The binder covers a surface made mostly of loops, where a tryptophan and a tyrosine lie near a cysteine, histidines and several charged side chains. This surface belongs to an NlpC/P60 family protein from Roseibacillus.

Target sequence: MQTLFRFALVAGLLWAWISVSQAEGSSPLVTLLPSGKAQAAGHAPEMVKKAVAAGNKIVGKPYKWGGGHGVYEDTGYDCSGAASFLLREMGVMKGVRASKGFLTFGEAGEGEHLTIWVRTGHVFITVAGLRFDTHGEDAADGPHWTEEKRAKDKFQPRRLQRSSR

Starting design, a 63-residue minibinder: MLNVKFASPEEKEDFYAMLRTYEAAEREGREEEALEELGEKYGLAFDEEYLLKQYRRWKRQRQ

In silico complex, binder last:
Amino acid sequence: MQTLFRFALVAGLLWAWISVSQAEGSSPLVTLLPSGKAQAAGHAPEMVKKAVAAGNKIVGKPYKWGGGHGVYEDTGYDCSGAASFLLREMGVMKGVRASKGFLTFGEAGEGEHLTIWVRTGHVFITVAGLRFDTHGEDAADGPHWTEEKRAKDKFQPRRLQRSSR
Amino acid sequence: MLNVKFASPEEKEDFYAMLRTYEAAEREGREEEALEELGEKYGLAFDEEYLLKQYRRWKRQRQ
């Protein structure tokens, strides 16, 4: 009797606590897989799914100086070539831009789910908080997804125009 | 020699010219000015962060 009451009370409280915590926490829209690919949640917005699918096509390709500027799909990419590929593959940009060219892309400010982070000398993209970049990791010199944050204070945020969709 | 992939032989020549230009500027304490000028001159594919990463490797190999 006494043992059954104790377990029932603890189990009930744990259930309520777990349910409340899960209900209040936001579900991640994007996760990083051990393969280096990203995965969009089934409930993610379509633009997030498109961005993840686009980036996954070139994850793991090497860094290449000038890569991704002369051909639609290349054997290697630099920072702006990789960013251009992602946005082109999503259908929200035409052609290719150098890093400087992204300073006038779309609208100023952070996007709800996708932000292009640009300065004259570098460009990277965040998709639902996951970073798509060619810089930072030894084994991933070239386009990759990473959970490692980087300082953004020298970068200007750009977001997609609603009309470009 | 650096282990860098290049889109063309011209871009390889340009890349090493950028390294030499930056080295000369570094000796004179003009690093920021040089990077701005290089970005202006080579702007289509200029990736400053990669250039500087490779510059440090290039200098180490020559010691």

All structures and outcomes here are computed from models of the interface, not measured.

At the start, binder residues F6, F15, M18, F46, Y50 and L51 gather around target W65. Binder D47 hydrogen-bonds to target Y63 and H122, while the binder's third helix forms salt bridges with target R119, R150 and D141. Each trial alters the running best, initially this design.

## Trial 1: Positions 47 and 53

The predicted effect of D to Q at position 47 with K to N at position 53 is strongly detrimental. Binder D47 hydrogen-bonds to target Y63, H122 and the backbone of C79, and binder K53 pairs with target D141. With both charges removed, the binder cannot be placed reliably. Either substitution could be responsible.

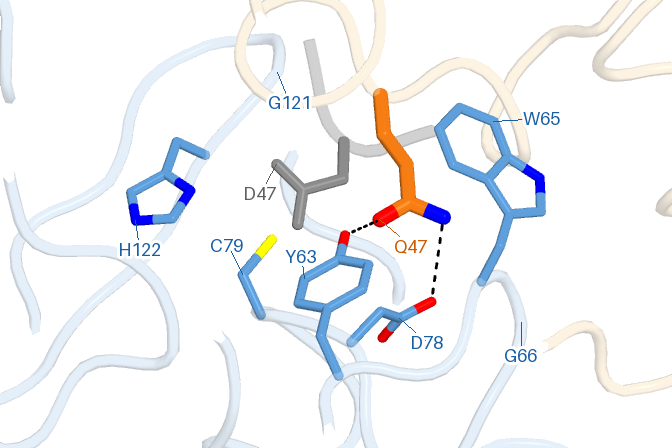
D to Q at position 47, with the old side chain gray, the new one orange, and target residues including Y63, C79 and H122 blue. Only one of the repeated predictions is pictured each time, with dashes for its possible hydrogen bonds; the description keeps to bonds found in a majority of the models.

## Trial 2: Position 6

With the running best as the baseline, F to Y at position 6 sharply lowers predicted affinity. Binder F6 lies in a loop against target W65, and the variant has no dependable bound arrangement. Tyrosine adds only a hydroxyl, which suggests that this spot has little room or no partner for a polar group.

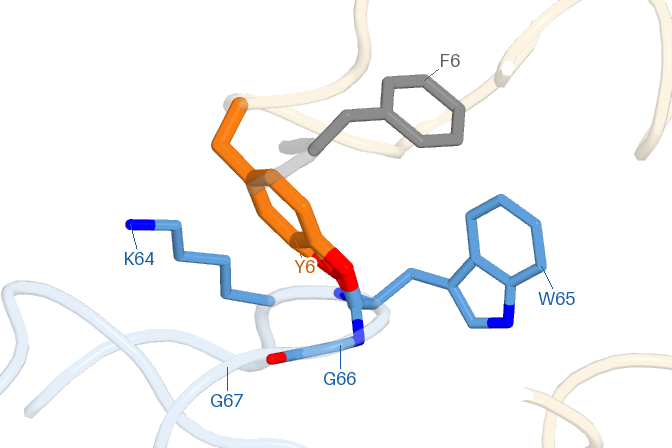
F to Y at position 6, with target K64, W65, G66 and G67.

## Trial 3: Position 18

Here's the takeaway for M to L at position 18: computed binding deteriorates greatly. Both side chains reach target W65 from the first helix, but binder F46 loses its contact with that tryptophan. Branched leucine may fit less easily than flexible methionine, though the contacts hardly explain so large a loss.

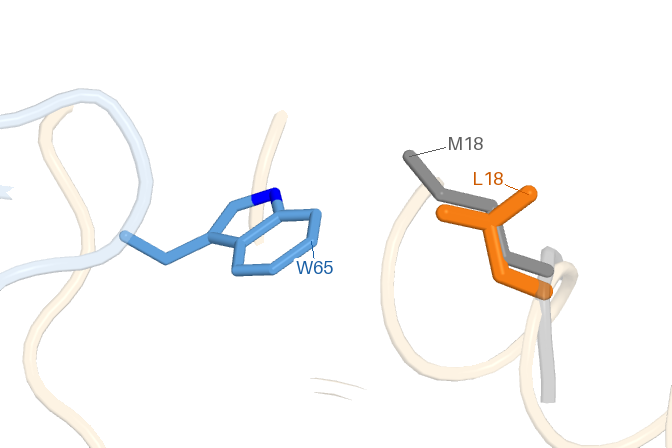
M to L at position 18, with target W65.

## Trial 4: Position 50

When Y to M at position 50 is introduced into the running best, predicted binding is weakened. The tyrosine, in the third helix, rests against target Y63 and W65, whereas methionine meets Y63 and D141. Binder V4 and K5 gain contacts, but binder A7 loses its backbone hydrogen bond to target W65, and binder E40 its salt bridge to target K100. The ring may help set how the whole binder sits.

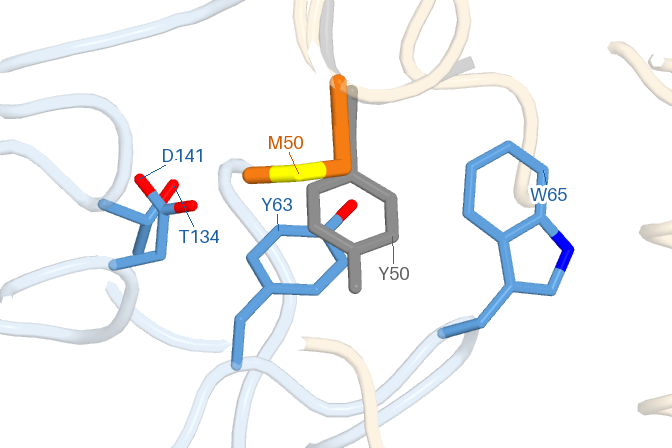
Y to M at position 50, with target Y63, W65, T134 and D141.

## Trial 5: Position 53

Carrying K to E at position 53, the modelled complex appears less stable than the running best. The third-helix lysine forms a salt bridge with target D141, while glutamate lies against target A139 instead. Putting like charges near each other probably costs more than a new hydrogen bond from binder E49 to target H135 returns.

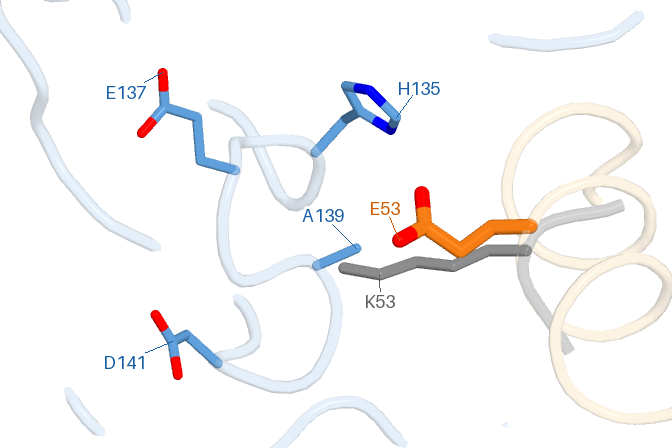
K to E at position 53, with target H135, E137, A139 and D141.

## Trial 6: Position 45

The effect of A to L at position 45 on predicted binding is favorable. This loop alanine only grazes target W65, G66, H69 and D78. The longer leucine settles against H69, and the added nonpolar contact plausibly explains the gain, even though binder F46 leaves target W65. This variant becomes the running best.

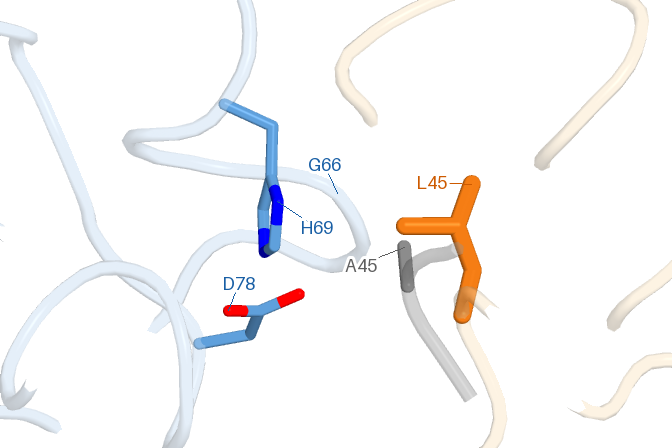
A to L at position 45, with target G66, H69 and D78.

## Trial 7: Position 54

Relative to the running best, Q to Y at position 54 greatly lowers computed affinity. Neither side chain does more than brush target D141. However, binder R57 loses its salt bridge to that aspartate, and binder K53 its hydrogen bond to the backbone of target G136. The bulky ring seems to disturb its neighbors on the third helix while adding little itself.

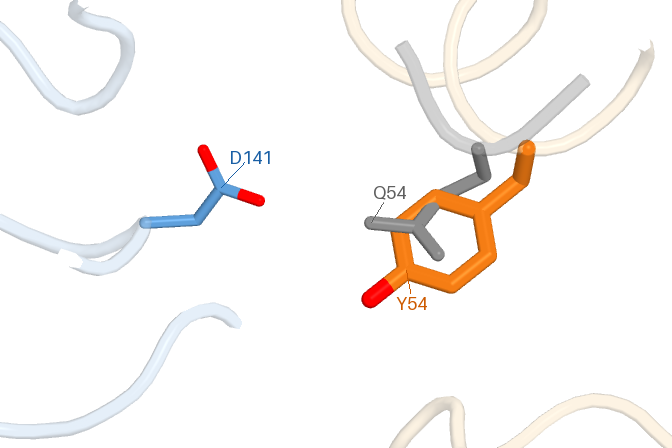
Q to Y at position 54, with target D141.

## Trial 8: Positions 6 and 57

For F to N at position 6 with R to W at position 57, the takeaway is that predicted binding deteriorates severely. The pair removes both a ring that touches target W65 and a charge that pairs with target D141. No trustworthy placement emerges, and the two effects cannot be separated.

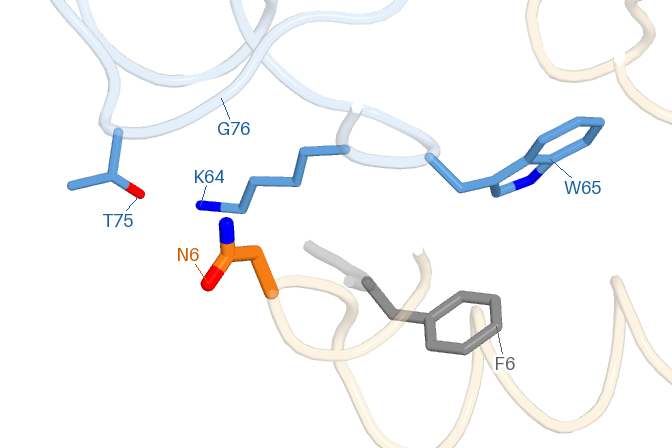
F to N at position 6, with the variant overlaid on the earlier design's pose beside target K64, W65, T75 and G76.

## Trial 9: Positions 43 and 49

When G to P at position 43 and E to Y at position 49 enter the running best, predicted binding is improved. On the third helix, position 49 gives up salt bridges to target R119 and R150, stays against H122 and H135, and adds F155. The loop proline only skims target A98. Binder F46 now meets target G121, while binder L45 leaves target H69 and binder D47 loses its hydrogen bond to the target's C79 backbone.

A ring may suit this aromatic patch, and proline may stiffen the loop, but neither earns the credit alone. Both are carried forward.

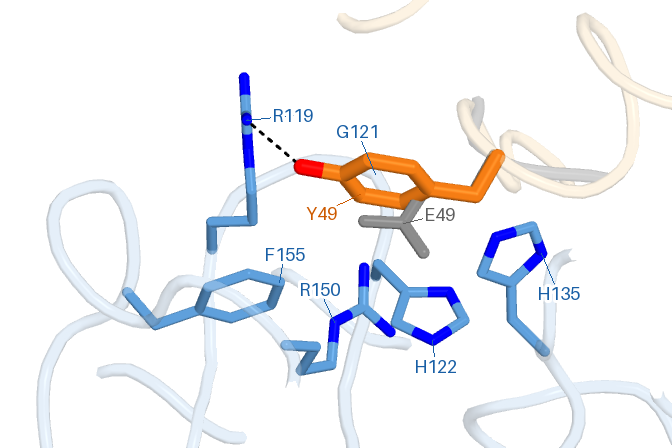
E to Y at position 49, with target R119, H122, H135, R150 and F155.

## Trial 10: Positions 5 and 47

With K to R at position 5 and D to E at position 47, the modelled complex appears far less stable than the running best. Binder K5 lies along target P62 and K64, and binder D47 hydrogen-bonds to target Y63 and H122. Both loop substitutions preserve charge, yet the binder's placement becomes uncertain. Side-chain length or shape probably matters at one or both positions.

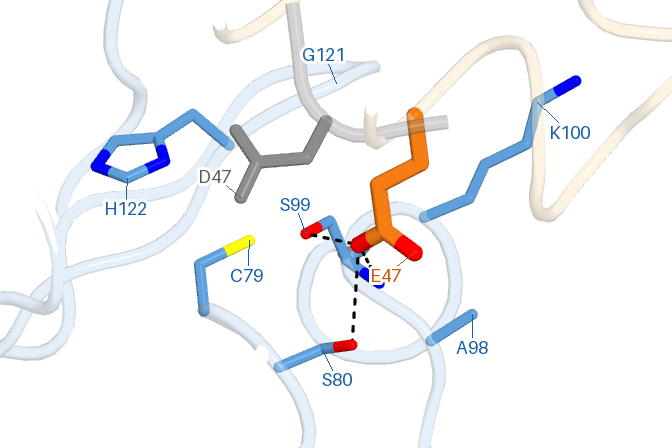
D to E at position 47, with target residues including C79, A98, G121 and H122.

## Trial 11: Position 50

The computed effect of Y to W at position 50 on binding is highly detrimental. Tryptophan touches target Y63, W65 and D141, just as tyrosine does, but binder D47 loses contact with target W65. The larger ring may crowd this region, so being aromatic appears not to be enough.

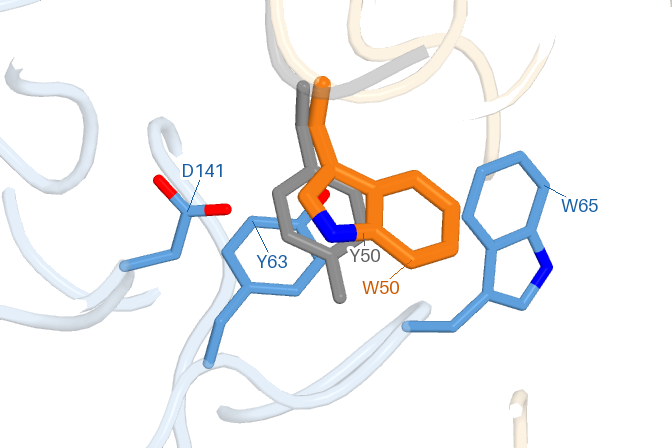
Y to W at position 50, with target Y63, W65 and D141.

## Trial 12: Position 15

Against the running best, F to Y at position 15 lowers predicted affinity steeply. Either ring reaches target W65 from the first helix, and binder L44 even gains contact with target H69, so the contacts do not explain the result. One possibility is the cost of burying a hydroxyl without a hydrogen-bond partner.

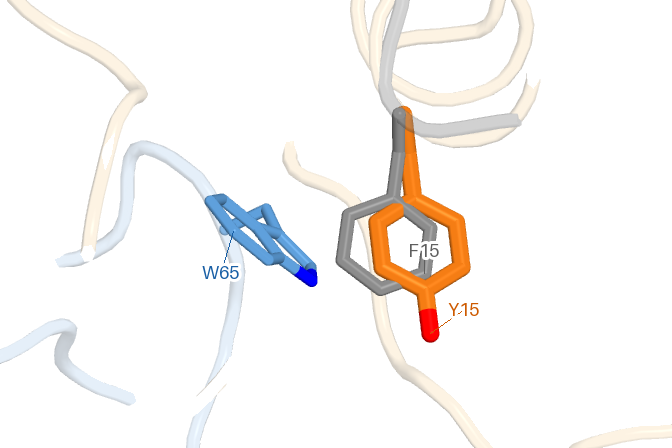
F to Y at position 15, with target W65.

## Trial 13: Position 15

Here's the takeaway for F to E at position 15: expected binding deteriorates drastically. A carboxylate replaces the ring beside target W65, and the model finds no convincing way to seat the binder. Together with the tyrosine result, this suggests that the position needs a nonpolar side chain.

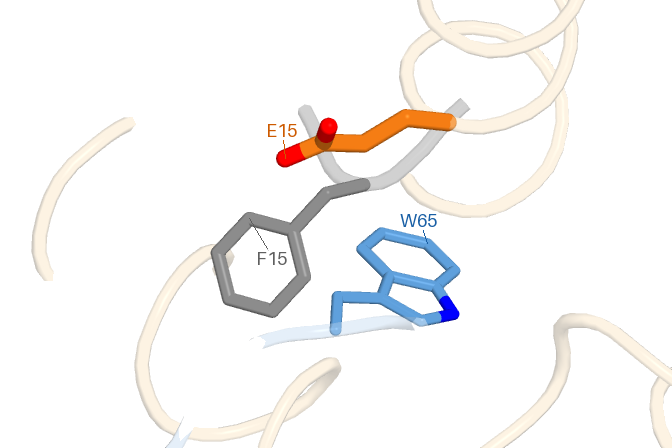
F to E at position 15, with target W65.

## Trial 14: Positions 49 and 51

Introducing Y to G at position 49 and L to A at position 51 leaves predicted binding much weaker. Glycine cannot replace the ring's packing against target H122, H135 and F155, and it barely reaches G121 and H135. Alanine still touches target W65, though with a smaller side chain. Lost packing and a more flexible third helix are both plausible causes, and each substitution's share is unknown.

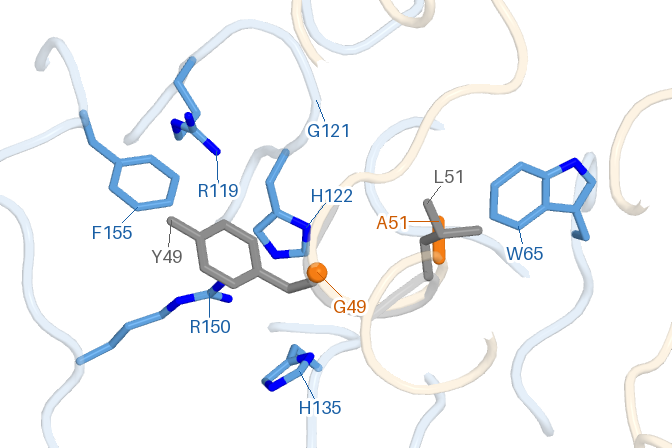
Y to G at position 49 and L to A at position 51, with target residues including W65, H122, H135 and F155.

## Trial 15: Position 11

Carrying E to Y at position 11, the modelled complex appears more stable than the running best. The first-helix glutamate makes only glancing contact with target W65 and G66. Tyrosine lies against both, and binder A7 gains contact with target K64. The ring likely extends the cluster around the target's tryptophan, and the substitution is kept.

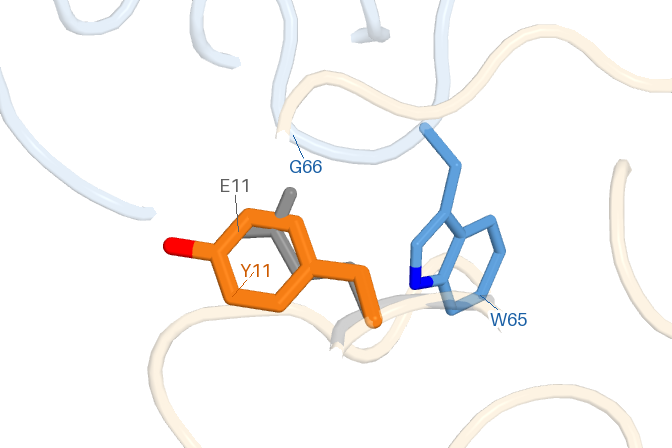
E to Y at position 11, with target W65 and G66.

## Trial 16: Positions 5 and 50

The predicted effect of K to Q at position 5 with Y to I at position 50 is very unfavorable. Glutamine keeps the lysine's contacts and adds a backbone hydrogen bond to target Y63. Isoleucine keeps the tyrosine's partners and adds target H135. Elsewhere, binder A7 leaves target K64, binder D47 leaves target C79, and binder R56 loses its salt bridge to target E137. These losses may outweigh the gains, but this trial cannot assign them to either substitution.

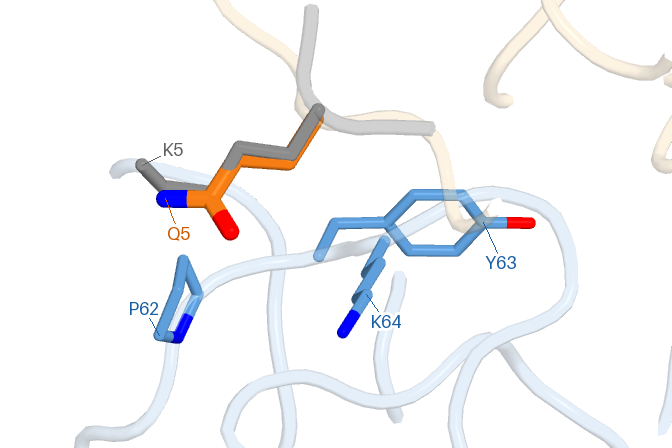
K to Q at position 5, with target P62, Y63 and K64.

## Trial 17: Position 46

With the running best as the baseline, F to V at position 46 greatly lowers predicted affinity. The loop phenylalanine rests on target G121, which valine scarcely reaches. Binder A7 and D47 lose packing against target K64 and W65, respectively, and binder K53 loses a hydrogen bond to the target's A139 backbone. The ring may therefore support the interface beyond its own contact.

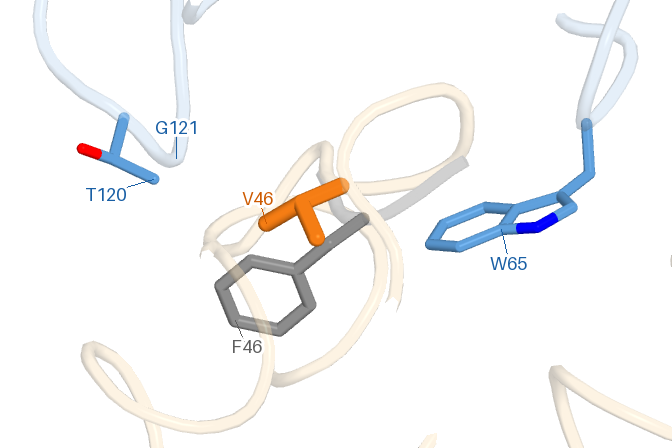
F to V at position 46, with target W65, T120 and G121.

## Trial 18: Position 50

The takeaway for Y to I at position 50 alone is that computed binding deteriorates sharply. Isoleucine again touches target Y63, W65, H135 and D141. Despite gains at binder V4, K5 and L44, binder A7, F46 and D47 lose their respective contacts with target K64, G121 and C79. This substitution thus suffices for a large loss without the change at position 5, perhaps because a branched side chain cannot mimic a flat ring.

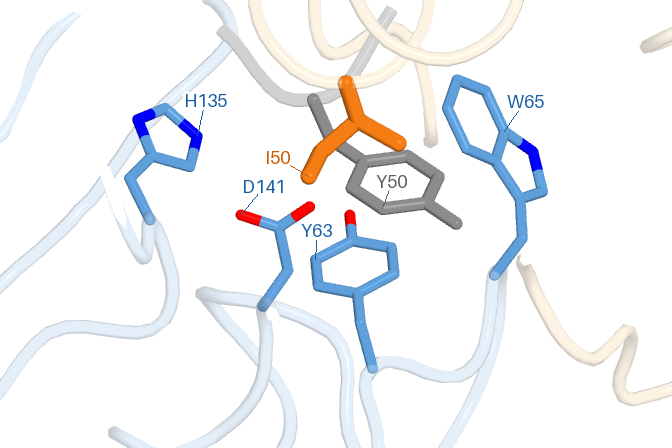
Y to I at position 50, with target Y63, W65, H135 and D141.

## Trial 19: Position 46

When F to Y at position 46 is introduced, predicted binding is greatly weakened. The ring leaves target G121 and only brushes T120. Binder A7, L45 and Y49 also lose contact with target K64, W65 and F155, respectively. Since valine fares poorly too, the loop seems to need both the size and the nonpolar tip of phenylalanine.

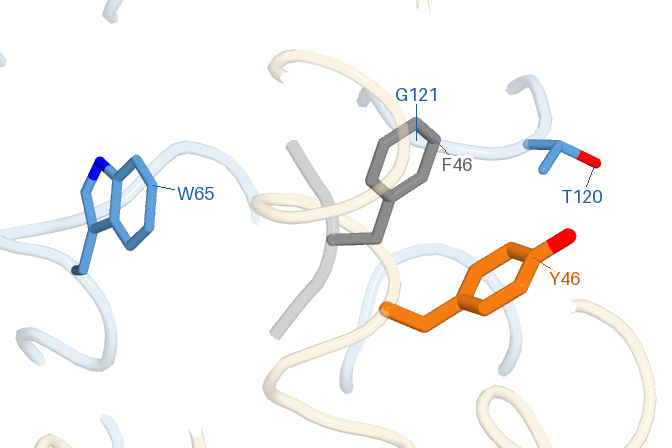
F to Y at position 46, with target W65, T120 and G121.

## The final design and what the target favors

The best design overall comes from trial 15: MLNVKFASPEYKEDFYAMLRTYEAAEREGREEEALEELGEKYPLLFDEYYLLKQYRRWKRQRQ

It carries E to Y at position 11, G to P at position 43, A to L at position 45 and E to Y at position 49. Its interface is modelled with confidence, and its predicted binding is far better than that of the starting design.

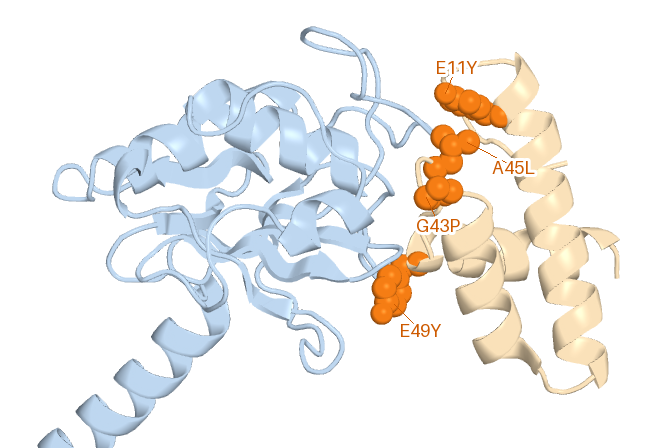
The final complex, with the target pale blue, the binder pale orange and side chains that differ from the start as orange spheres.

The predictions favor a closely fitted shell of aromatic and nonpolar side chains around target W65, supplied by binder F6, Y11, F15, M18, L45 and Y50. Backbone hydrogen bonds from binder K5 and A7 hold the same tryptophan. Nearby, the models favor binder F46 against target G121 and retain the short binder D47, hydrogen-bonded to target Y63 and H122, although that aspartate is only ever replaced alongside another residue.

On the third helix, the preferred design sets binder Y49 against target H122, H135 and F155, a gain seen together with binder P43. It also matches charges, pairing binder E48 with target R119, binder K53 and R57 with target D141, and binder R56 with target E137.

The predictions disfavor adding a hydroxyl to binder F6, F15 or F46, as well as glutamate at 15 or 53, leucine at 18, valine at 46 and tyrosine at 54. At position 50, tyrosine does better than methionine, isoleucine or tryptophan. Larger side chains can help where the binder falls just short of the target, as at 11 and 45, but even conservative substitutions in the well-packed center tend to cost predicted affinity.